# Designing a nanobody against the SEFIR domain of interleukin-17 receptor D

The target is the SEFIR domain of human interleukin-17 receptor D. The binding site spans helices and a neighboring loop, and mixes aromatic and aliphatic side chains with polar and acidic ones.

Target sequence: RPKVFLCYSSKDGQNHMNVVQCFAYFLQDFCGCEVALDLWEDFSLCREGQREWVIQKIHESQFIIVVCSKGMKYFVDKKNYKHKGGGRGSGKGELFLVAVSAIAEKLRQAKQSSSAALSKFIAVYFDYSCEGDVPGILDLSTKYRLMDNLPQLCS

Starting nanobody (VHH) sequence: QLQLVESGGGLVQAGGSMRLSCAASGSISNDLMGWHRQAPGKQRELVAAIHLGLIRYDDSVKGRFTISRDNTKNTVYLQMNSLKVEDTAVYYCARVAYPNYRIGRYWGQGTQVTVSS

The two are predicted to dock like this:
């Protein structure tokens, strides 16, 4: 079973999280994937466990799917601006921002090694989003409309 | 409460075609929709599923059946071509959604499809 890490923004409202859960359910129950989704985990008390969990899942997964959305782009860009501008010290981190940073690093490394390494990274967006909602830090060498490429993952 | 109403079933000769429809209460554009079937004495099995344009078919129906949806009518279709006697079953529409912010799985009442040789 392919292991898939699903990265999404917690800042796009409940309807977005419901759609993400439906998408994860589809991948797991109909496409035969083993989906890692933080919404399905019981992190009950440990912040350290959450960050380590994300890093481990990004490392061990065969595919990494980033669900791009307006909230993800906004908060990823804001965090990037905040770091560059030397703004307020430590802000609290959303788990998806940790994930996006780790994914962006692996994408940079993959771009420098081989084009085959890029194929594990899939950017998608739902019908209420668009191509412009893909954060710049996640710049894939070709901006596929990966909704067209998702059937290959399910095969 | 979400409701699903199937229609379009009936008797058809082998090699023929039939289209099933599933009308849903409320918007389906963000829902996982699907068709399952249950032959007499057998377990209910997946036929096809659709979510946001992603589609999955059971291997036994690939190339013969087509799932589609019309979000403006909140309706899912199953076009069945080149029907075989083994396609005889009750066909159920399925929906996974989050009514009132809680996950739910819903089934229709089913529609009988009978394929005669």
């Amino acid at each position: 079973r392919p292991k898939v890490f699903l990265c999404y923004s917690s800042k796009d409202g409940q309807n977005h999280m419901n759609v993400v859960q439906c998408f994860a359910y589809f991948l797991q129950d109909f496409c035969g994937c083993e989906v890692a989704l933080d919404l399905w985990e019981d992190f009950s008390l440990c912040r350290e466990g959450q960050r380590e969990w994300v890093i481990q899942k990004i490392h061990e997964s065969q595919f990494i799917i980033v669900v791009c959305s307006k909230g993800m782009k906004y908060f990823v860009d804001k965090k990037n601006y905040k770091h560059k501008g030397g703004g307020r010290g430590s802000g609290k981190g959303e788990l998806f921002l940790v994930a996006v940073s780790a994914i962006a690093e692996k994408l940079r490394q993959a771009k420098q090694s081989s084009s085959a390494a890029l194929s594990k990274f899939i950017a998608v967006y739902f019908d209420y989003s668009c191509e412009g909602d893909v954060p710049g830090i996640l710049d894939l060498s070709t901006k596929y409309r990966l909704m067209d490429n998702l059937p290959q993952l399910c095969s | 409460q979400l409701q699903l109403v199937e229609s379009g079933g009936g008797l058809v000769q082998a090699g023929g075609s039939m289209r099933l429809s599933c009308a849903a209460s409320g918007s389906i554009s963000n829902d996982l929709m699907g068709w399952h079937r249950q032959a007499p004495g057998k377990q209910r099995e997946l036929v096809a599923a659709i979510h946001l344009g992603l589609i999955r078919y059971d291997d036994s129906v690939k190339g013969r059946f087509t799932i589609s949806r019309d979000n403006t009518k909140n309706t899912v279709y199953l076009q069945m071509n080149s029907l075989k006697v083994e396609d005889t079953a009750v066909y159920y529409c399925a929906r996974v959604a989050y009514p009132n912010y809680r996950i739910g799985r819903y089934w229709g009442q089913g529609t009988q499809v009978t394929v005669s040789s």

Numbering runs sequentially along each chain and follows no antibody scheme. All structures and binding effects here are computed, not measured. Each variant is compared with the parent sequence, meaning the best design up to that point.

## 1. Leu54Gly

Leu54Gly would impair recognition of the target. True?

Prediction: True, recognition is expected to be greatly impaired. In the parent sequence, Leu54 of the binder's CDR2 rests against target Phe23, Phe26 and Leu150. Glycine has no side chain to offer this hydrophobic cluster, which may be why the variant has no reliable modelled placement on the target. Leucine stays.

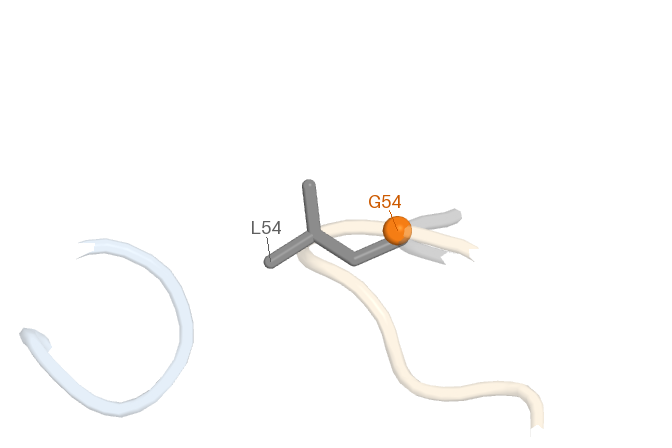
Leu54Gly with the parent binder laid onto the new pose; close-ups show the old side chain in gray, the new in orange and any target residues in blue. These views use one predicted model apiece and draw its polar contacts as dashes; the text follows the consensus of the predictions, so the two can differ.

## 2. Tyr98Leu

Is Tyr98Leu affinity-enhancing, affinity-reducing or affinity-neutral?

Prediction: Affinity-reducing, by a large computed margin. Tyr98 in CDR3 lies against target Asn18, Gln21 and Cys22. Leucine keeps the first two and forms a backbone hydrogen bond to Asn18, but misses Cys22. Binder Leu32 and Val96 also lose target Tyr25. These losses may outweigh the gains, which include backbone hydrogen bonds between CDR2 and target Leu146. The edit is dropped.

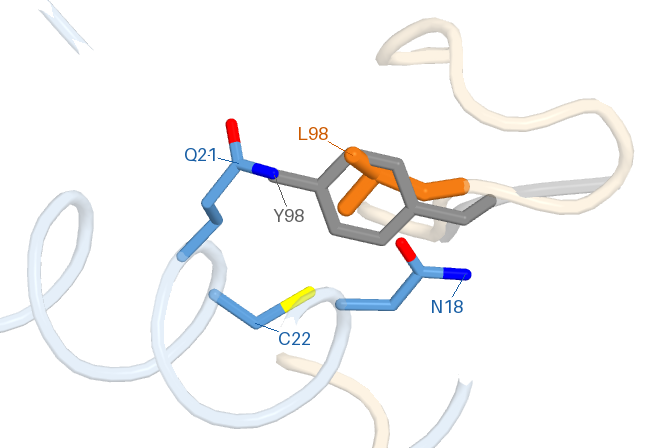
Tyr98Leu beside target Asn18, Gln21 and Cys22.

## 3. Leu54Ile

Does Leu54Ile do anything to binding at all?

Prediction: Yes, it weakens modelled binding. Isoleucine retains target Phe26 and Leu150 but trades Phe23 for Leu146. It matches leucine in size and branches closer to the backbone, so shape seems to matter here as well as hydrophobicity. The parent sequence is unchanged.

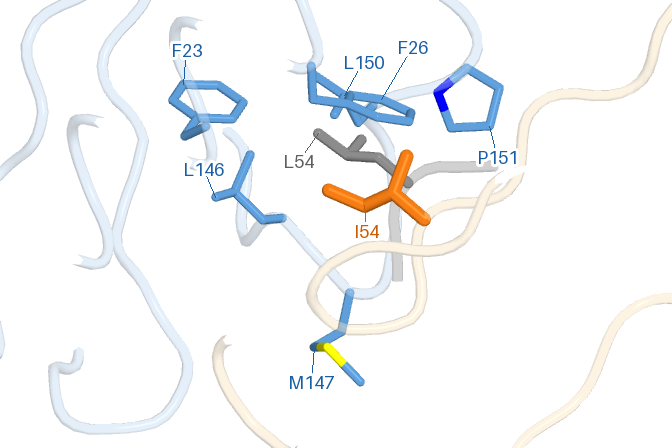
Leu54Ile among target Phe23, Phe26, Leu146, Met147, Leu150 and Pro151.

## 4. Leu54Asp

Is Leu54Asp likely to hurt the interaction with the target?

Prediction: Yes, it is expected to hurt badly. Leucine's contacts with target Phe23, Phe26 and Leu150 give way to a complex with no dependable arrangement. Burying a negative charge among those nonpolar side chains is probably costly. The edit is discarded.

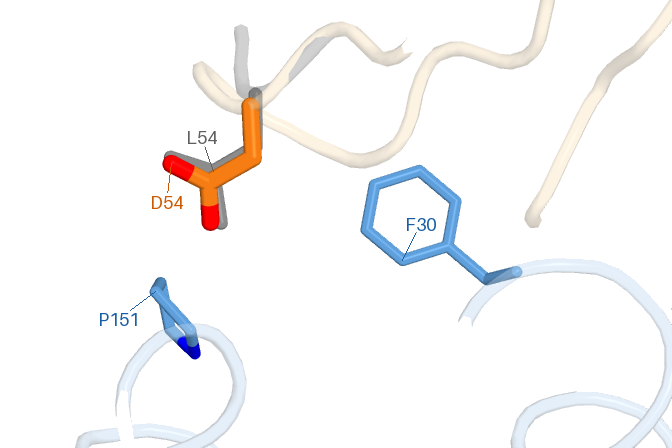
Leu54Asp with target Phe30 and Pro151, the parent binder overlaid on the new pose.

## 5. Leu52Gly

Would the Leu52Gly variant be a stronger or a weaker candidate for binding?

Prediction: Much weaker, as modelled. Leu52 in CDR2 leans on Phe126 in the target's loop, whereas the glycine variant finds no convincing bound position. Lost hydrophobic contact and a more flexible CDR2 could both contribute. Leu52 is retained.

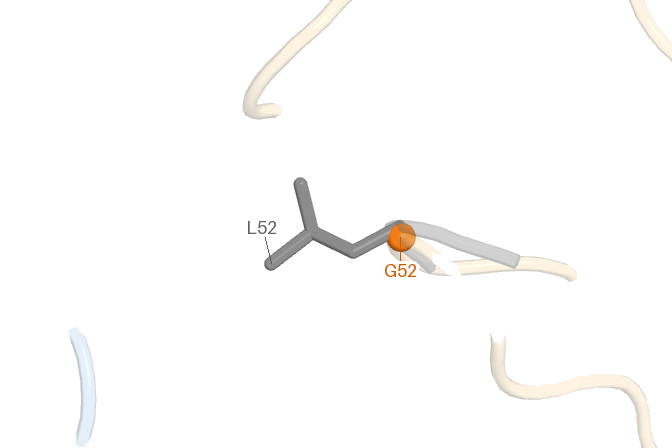
Leu52Gly, with the parent binder superimposed on the new pose.

## 6. His51Leu

His51Leu would impair recognition of the target. True?

Prediction: Not true; recognition is predicted to improve. His51 in CDR2 touches target Cys22, Phe23 and Phe26 and hydrogen-bonds to the Phe23 backbone. Leucine keeps only the packing against Cys22 and Phe23, and the binder shifts. Its Leu32, Leu46 and Ala49 gain target Cys22, Asp29 and Phe26 respectively, while its Arg56 loses hydrogen bonds to the target backbone.

A nonpolar side chain may suit this greasy surface better than a polar ring, although that effect cannot be separated from the shift. His51Leu joins the parent sequence.

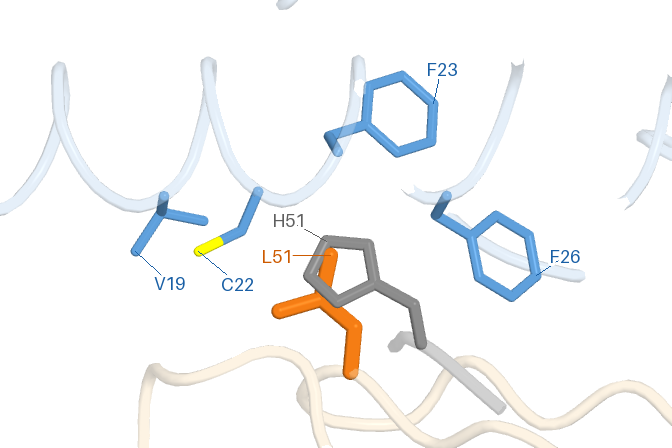
His51Leu facing target Val19, Cys22, Phe23 and Phe26.

## 7. Gly53Ser

Which category fits Gly53Ser: affinity-enhancing, affinity-reducing or affinity-neutral?

Prediction: Affinity-enhancing, as computed. Gly53 in CDR2 already hydrogen-bonds to target Asp127 through its backbone. Serine preserves that bond and adds one from its side chain. A hydroxyl is a good partner for aspartate and plausibly secures CDR2 to the target's loop. Gly53Ser is carried forward alongside His51Leu.

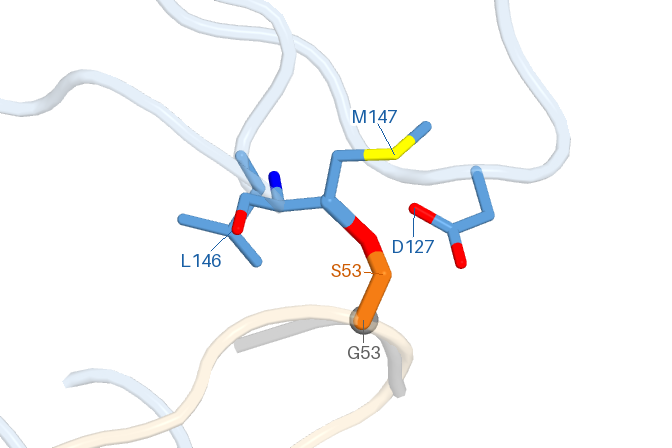
Gly53Ser near target Asp127, Leu146 and Met147.

## 8. Tyr57Ala

Does Tyr57Ala affect binding at all?

Prediction: Not really; it is modelled as neutral. Tyr57 in CDR2 only grazes target Phe30, and alanine does likewise, so the ring appears to contribute little. New hydrogen bonds from binder Ser53 to target Asn149 and from binder Arg56 to target Gln152 bring no clear advantage. The edit is not kept.

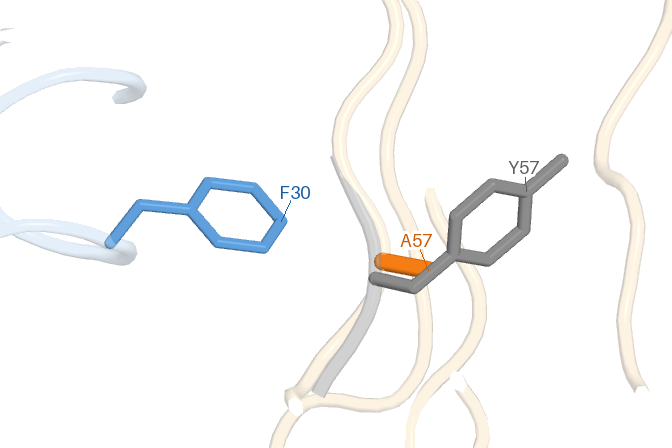
Tyr57Ala with target Phe30.

## 9. Asn30Gln

Could you say whether Asn30Gln is likely to hurt the interaction?

Prediction: No, the computed interaction stays about the same. Both amide side chains at this CDR1 position rest on target Val19, which suggests that the extra length is tolerated but finds no new partner. Asn30 stays.

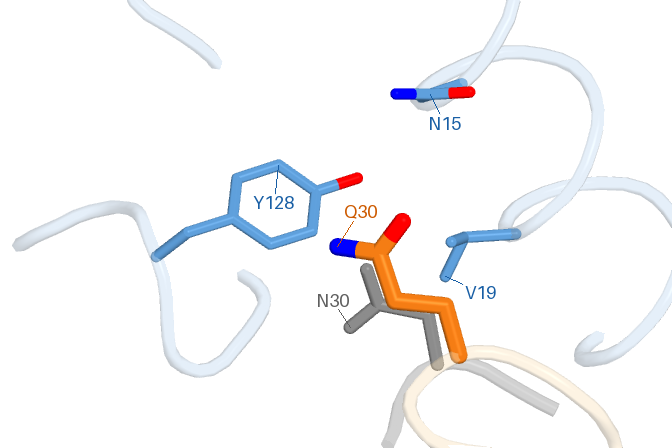
Asn30Gln beside target Asn15, Val19 and Tyr128.

## 10. Leu54Gly

With Leu51 and Ser53 in the binder, would Leu54Gly make a stronger or a weaker candidate?

Prediction: Weaker, it seems from the modelling. Binder Leu54 now meets target Phe23, Phe26, Leu146 and Met147, while glycine holds no lasting contact. Binder Tyr98 and Tyr101 pick up target Gln14, but this apparently cannot make up for vacating the hydrophobic cluster. Leucine again stays.

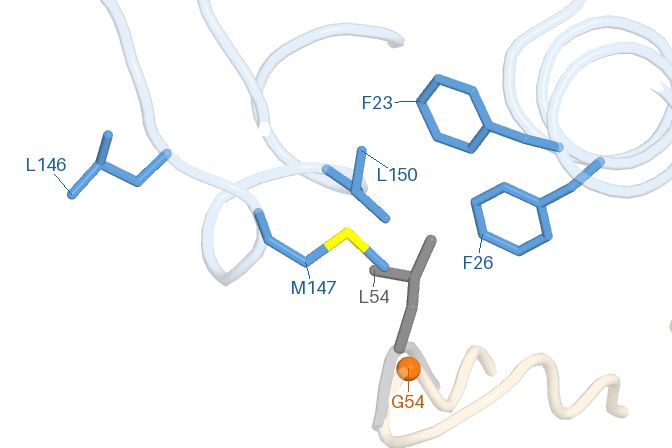
Leu54Gly amid target Phe23, Phe26, Leu146, Met147 and Leu150.

## 11. Arg105Val

Arg105Val would impair recognition of the target. True?

Prediction: True, predicted recognition suffers. Arg105 in CDR3 forms a salt bridge with target Asp29. Valine, short and uncharged, makes no consistent contact with the target. Losing the charge pair is the likeliest cause, although contacts elsewhere also rearrange. The parent sequence keeps arginine.

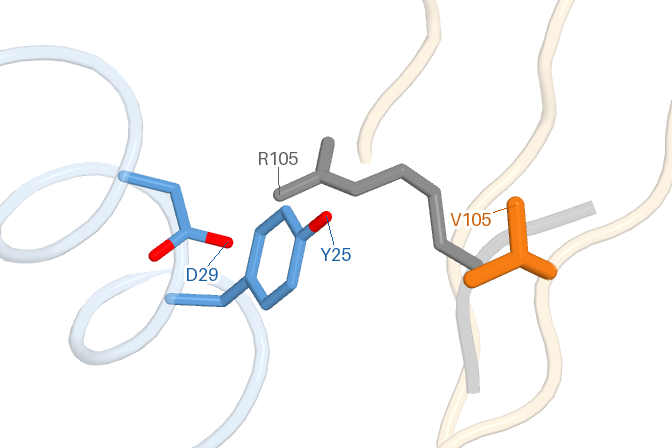
Arg105Val with target Tyr25 and Asp29.

## 12. Ile103Asn

Would you class Ile103Asn as affinity-enhancing, affinity-reducing or affinity-neutral?

Prediction: Affinity-neutral, as modelled. Ile103 in CDR3 sits against target Gln21 and Tyr25, and asparagine maintains neither contact. Meanwhile binder Leu32 and His36 gain target Phe30, and binder Leu51 gains target Phe26. These may compensate, or the isoleucine contacts may simply be worth little. The edit is not adopted.

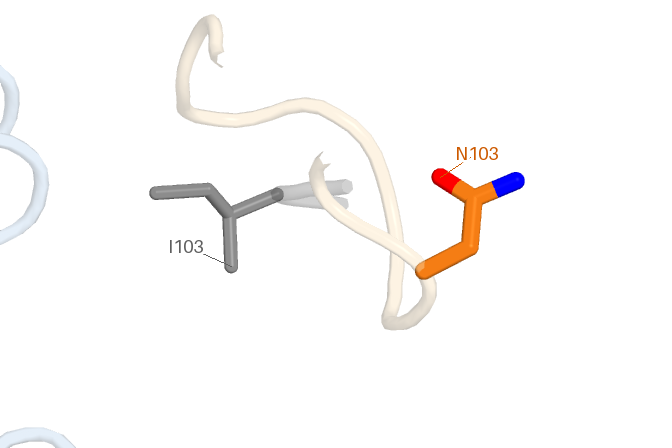
Ile103Asn, with the parent binder laid over the new pose.

## 13. Leu54Met

Does Leu54Met make any difference to binding?

Prediction: Not really; expected binding is about equal. Methionine preserves leucine's contacts with target Phe23, Phe26 and Met147, though not Leu146. Its flexible nonpolar chain probably adapts to a space that glycine leaves empty, isoleucine fits less well and aspartate mismatches chemically. With no clear gain, leucine remains.

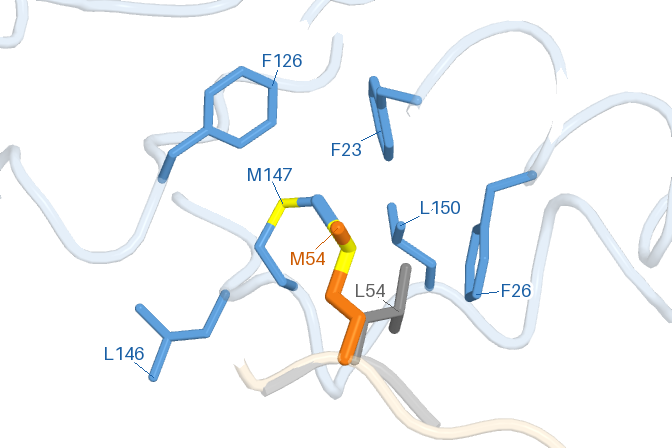
Leu54Met among target Phe23, Phe26, Phe126, Leu146, Met147 and Leu150.

## 14. Val96Trp

Would you expect Val96Trp to hurt the interaction?

Prediction: Yes, it is predicted to hurt. Val96 in CDR3 nestles against target Cys22 and Tyr25. Tryptophan keeps Tyr25 and reaches Phe30 but gives up Cys22, and binder Ile103 loses target Gln21. The bulky ring may fit poorly where compact valine sits close to the helix. The edit is set aside.

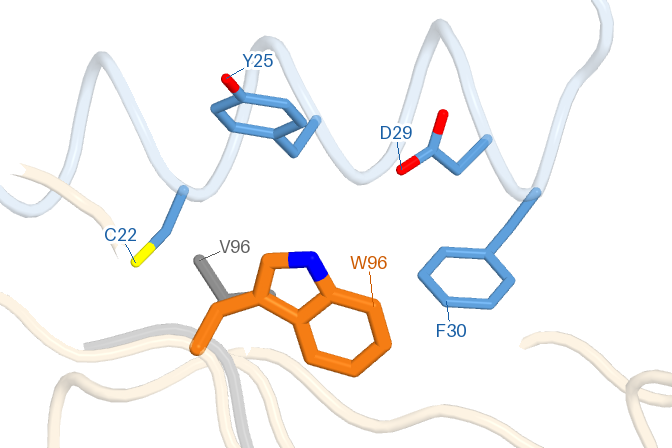
Val96Trp beside target Cys22, Tyr25, Asp29 and Phe30.

## 15. Ala49Thr

Would the Ala49Thr variant be a stronger or a weaker candidate?

Prediction: Neither; its computed binding seems equivalent. Alanine and threonine at this CDR2 position both touch target Phe26 and Phe30. Nearby, binder Leu52 gains target Met147 while binder Leu54 loses target Phe23. There appears to be room for a slightly larger side chain, but no net benefit. Alanine stays.

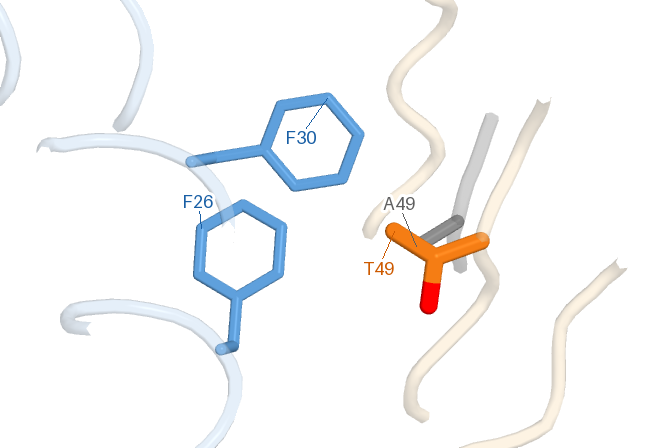
Ala49Thr next to target Phe26 and Phe30.

## 16. Arg56Trp

Arg56Trp would impair recognition of the target. True?

Prediction: True, and the predicted loss is large. Arg56 in CDR2 lies along target Phe26 and Phe30. Tryptophan touches both and adds a hydrogen bond to the Phe30 backbone, but the binder moves, and its Ser53 loses its backbone and side-chain hydrogen bonds to target Asp127. Accommodating the rigid ring may pull CDR2 away from that loop. The edit is dropped.

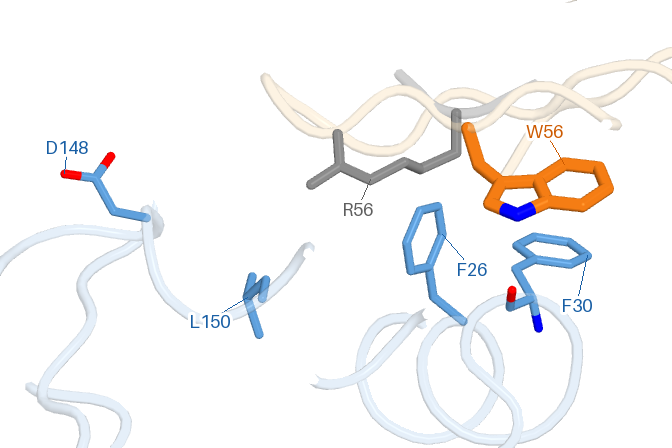
Arg56Trp with target Phe26, Phe30, Asp148 and Leu150.

## 17. Tyr98Ser

Is Tyr98Ser best described as affinity-enhancing, affinity-reducing or affinity-neutral?

Prediction: Affinity-enhancing in the modelled complex. In this parent sequence, binder Tyr98 rests only on target Asn18, and serine does the same. Binder Tyr101 gains target Gln14, and binder Arg105 gains target Tyr25.

A small polar residue may suit this polar edge and let the rest of CDR3 settle closer. Merely removing the ring may not suffice, since nonpolar leucine fares far worse than tyrosine in variant 2, though in a different parent sequence. Tyr98Ser is kept.

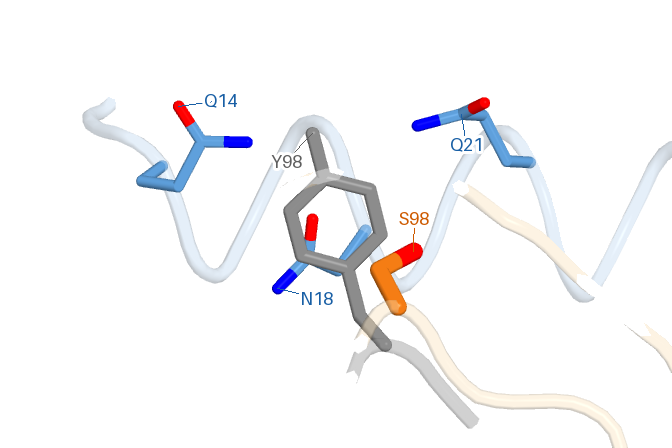
Tyr98Ser near target Gln14, Asn18 and Gln21.

## The resulting design

The best design overall is His51Leu/Gly53Ser/Tyr98Ser. It is predicted to bind far better than the starting nanobody, and its interface is modelled with confidence.

Final sequence: QLQLVESGGGLVQAGGSMRLSCAASGSISNDLMGWHRQAPGKQRELVAAILLSLIRYDDSVKGRFTISRDNTKNTVYLQMNSLKVEDTAVYYCARVASPNYRIGRYWGQGTQVTVSS

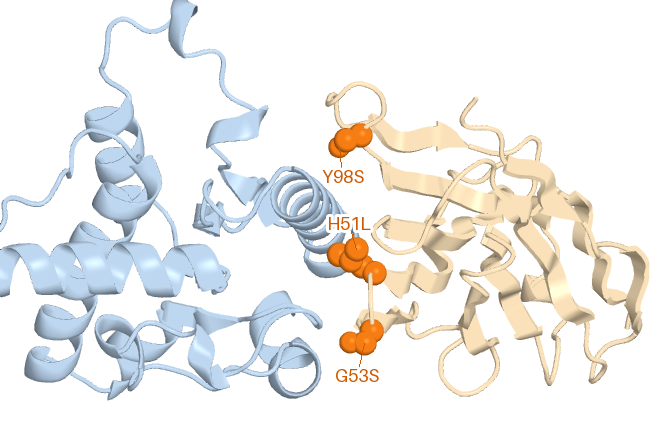
The whole final complex, with the target pale blue, the binder pale orange and the His51Leu/Gly53Ser/Tyr98Ser side chains as orange spheres.

## What this target wants from a binder

The predictions favor a hydrophobic CDR2 at the heart of the interface. Binder position 54 does best with leucine or methionine against target Phe23, Phe26 and their aliphatic neighbors. Leucine is also preferred to histidine at binder position 51, facing target Cys22 and Phe23, and to glycine at 52, facing target Phe126.

Around that core, they favor matched polar partners: binder Ser53 with target Asp127, and binder Arg105 with target Asp29. The binder also does well with flexible arginine at 56, compact valine at 96 and, in the edited CDR2 background, small polar serine at 98. Its positions 30, 49, 57 and 103 each tolerate the one replacement tried.

The predictions argue against giving the binder glycine at 52 or 54, aspartate or isoleucine at 54, valine at 105, or leucine at 98 in the starting background. They also disfavor tryptophan at 56 or 96, even though the target surface opposite is rich in aromatic rings.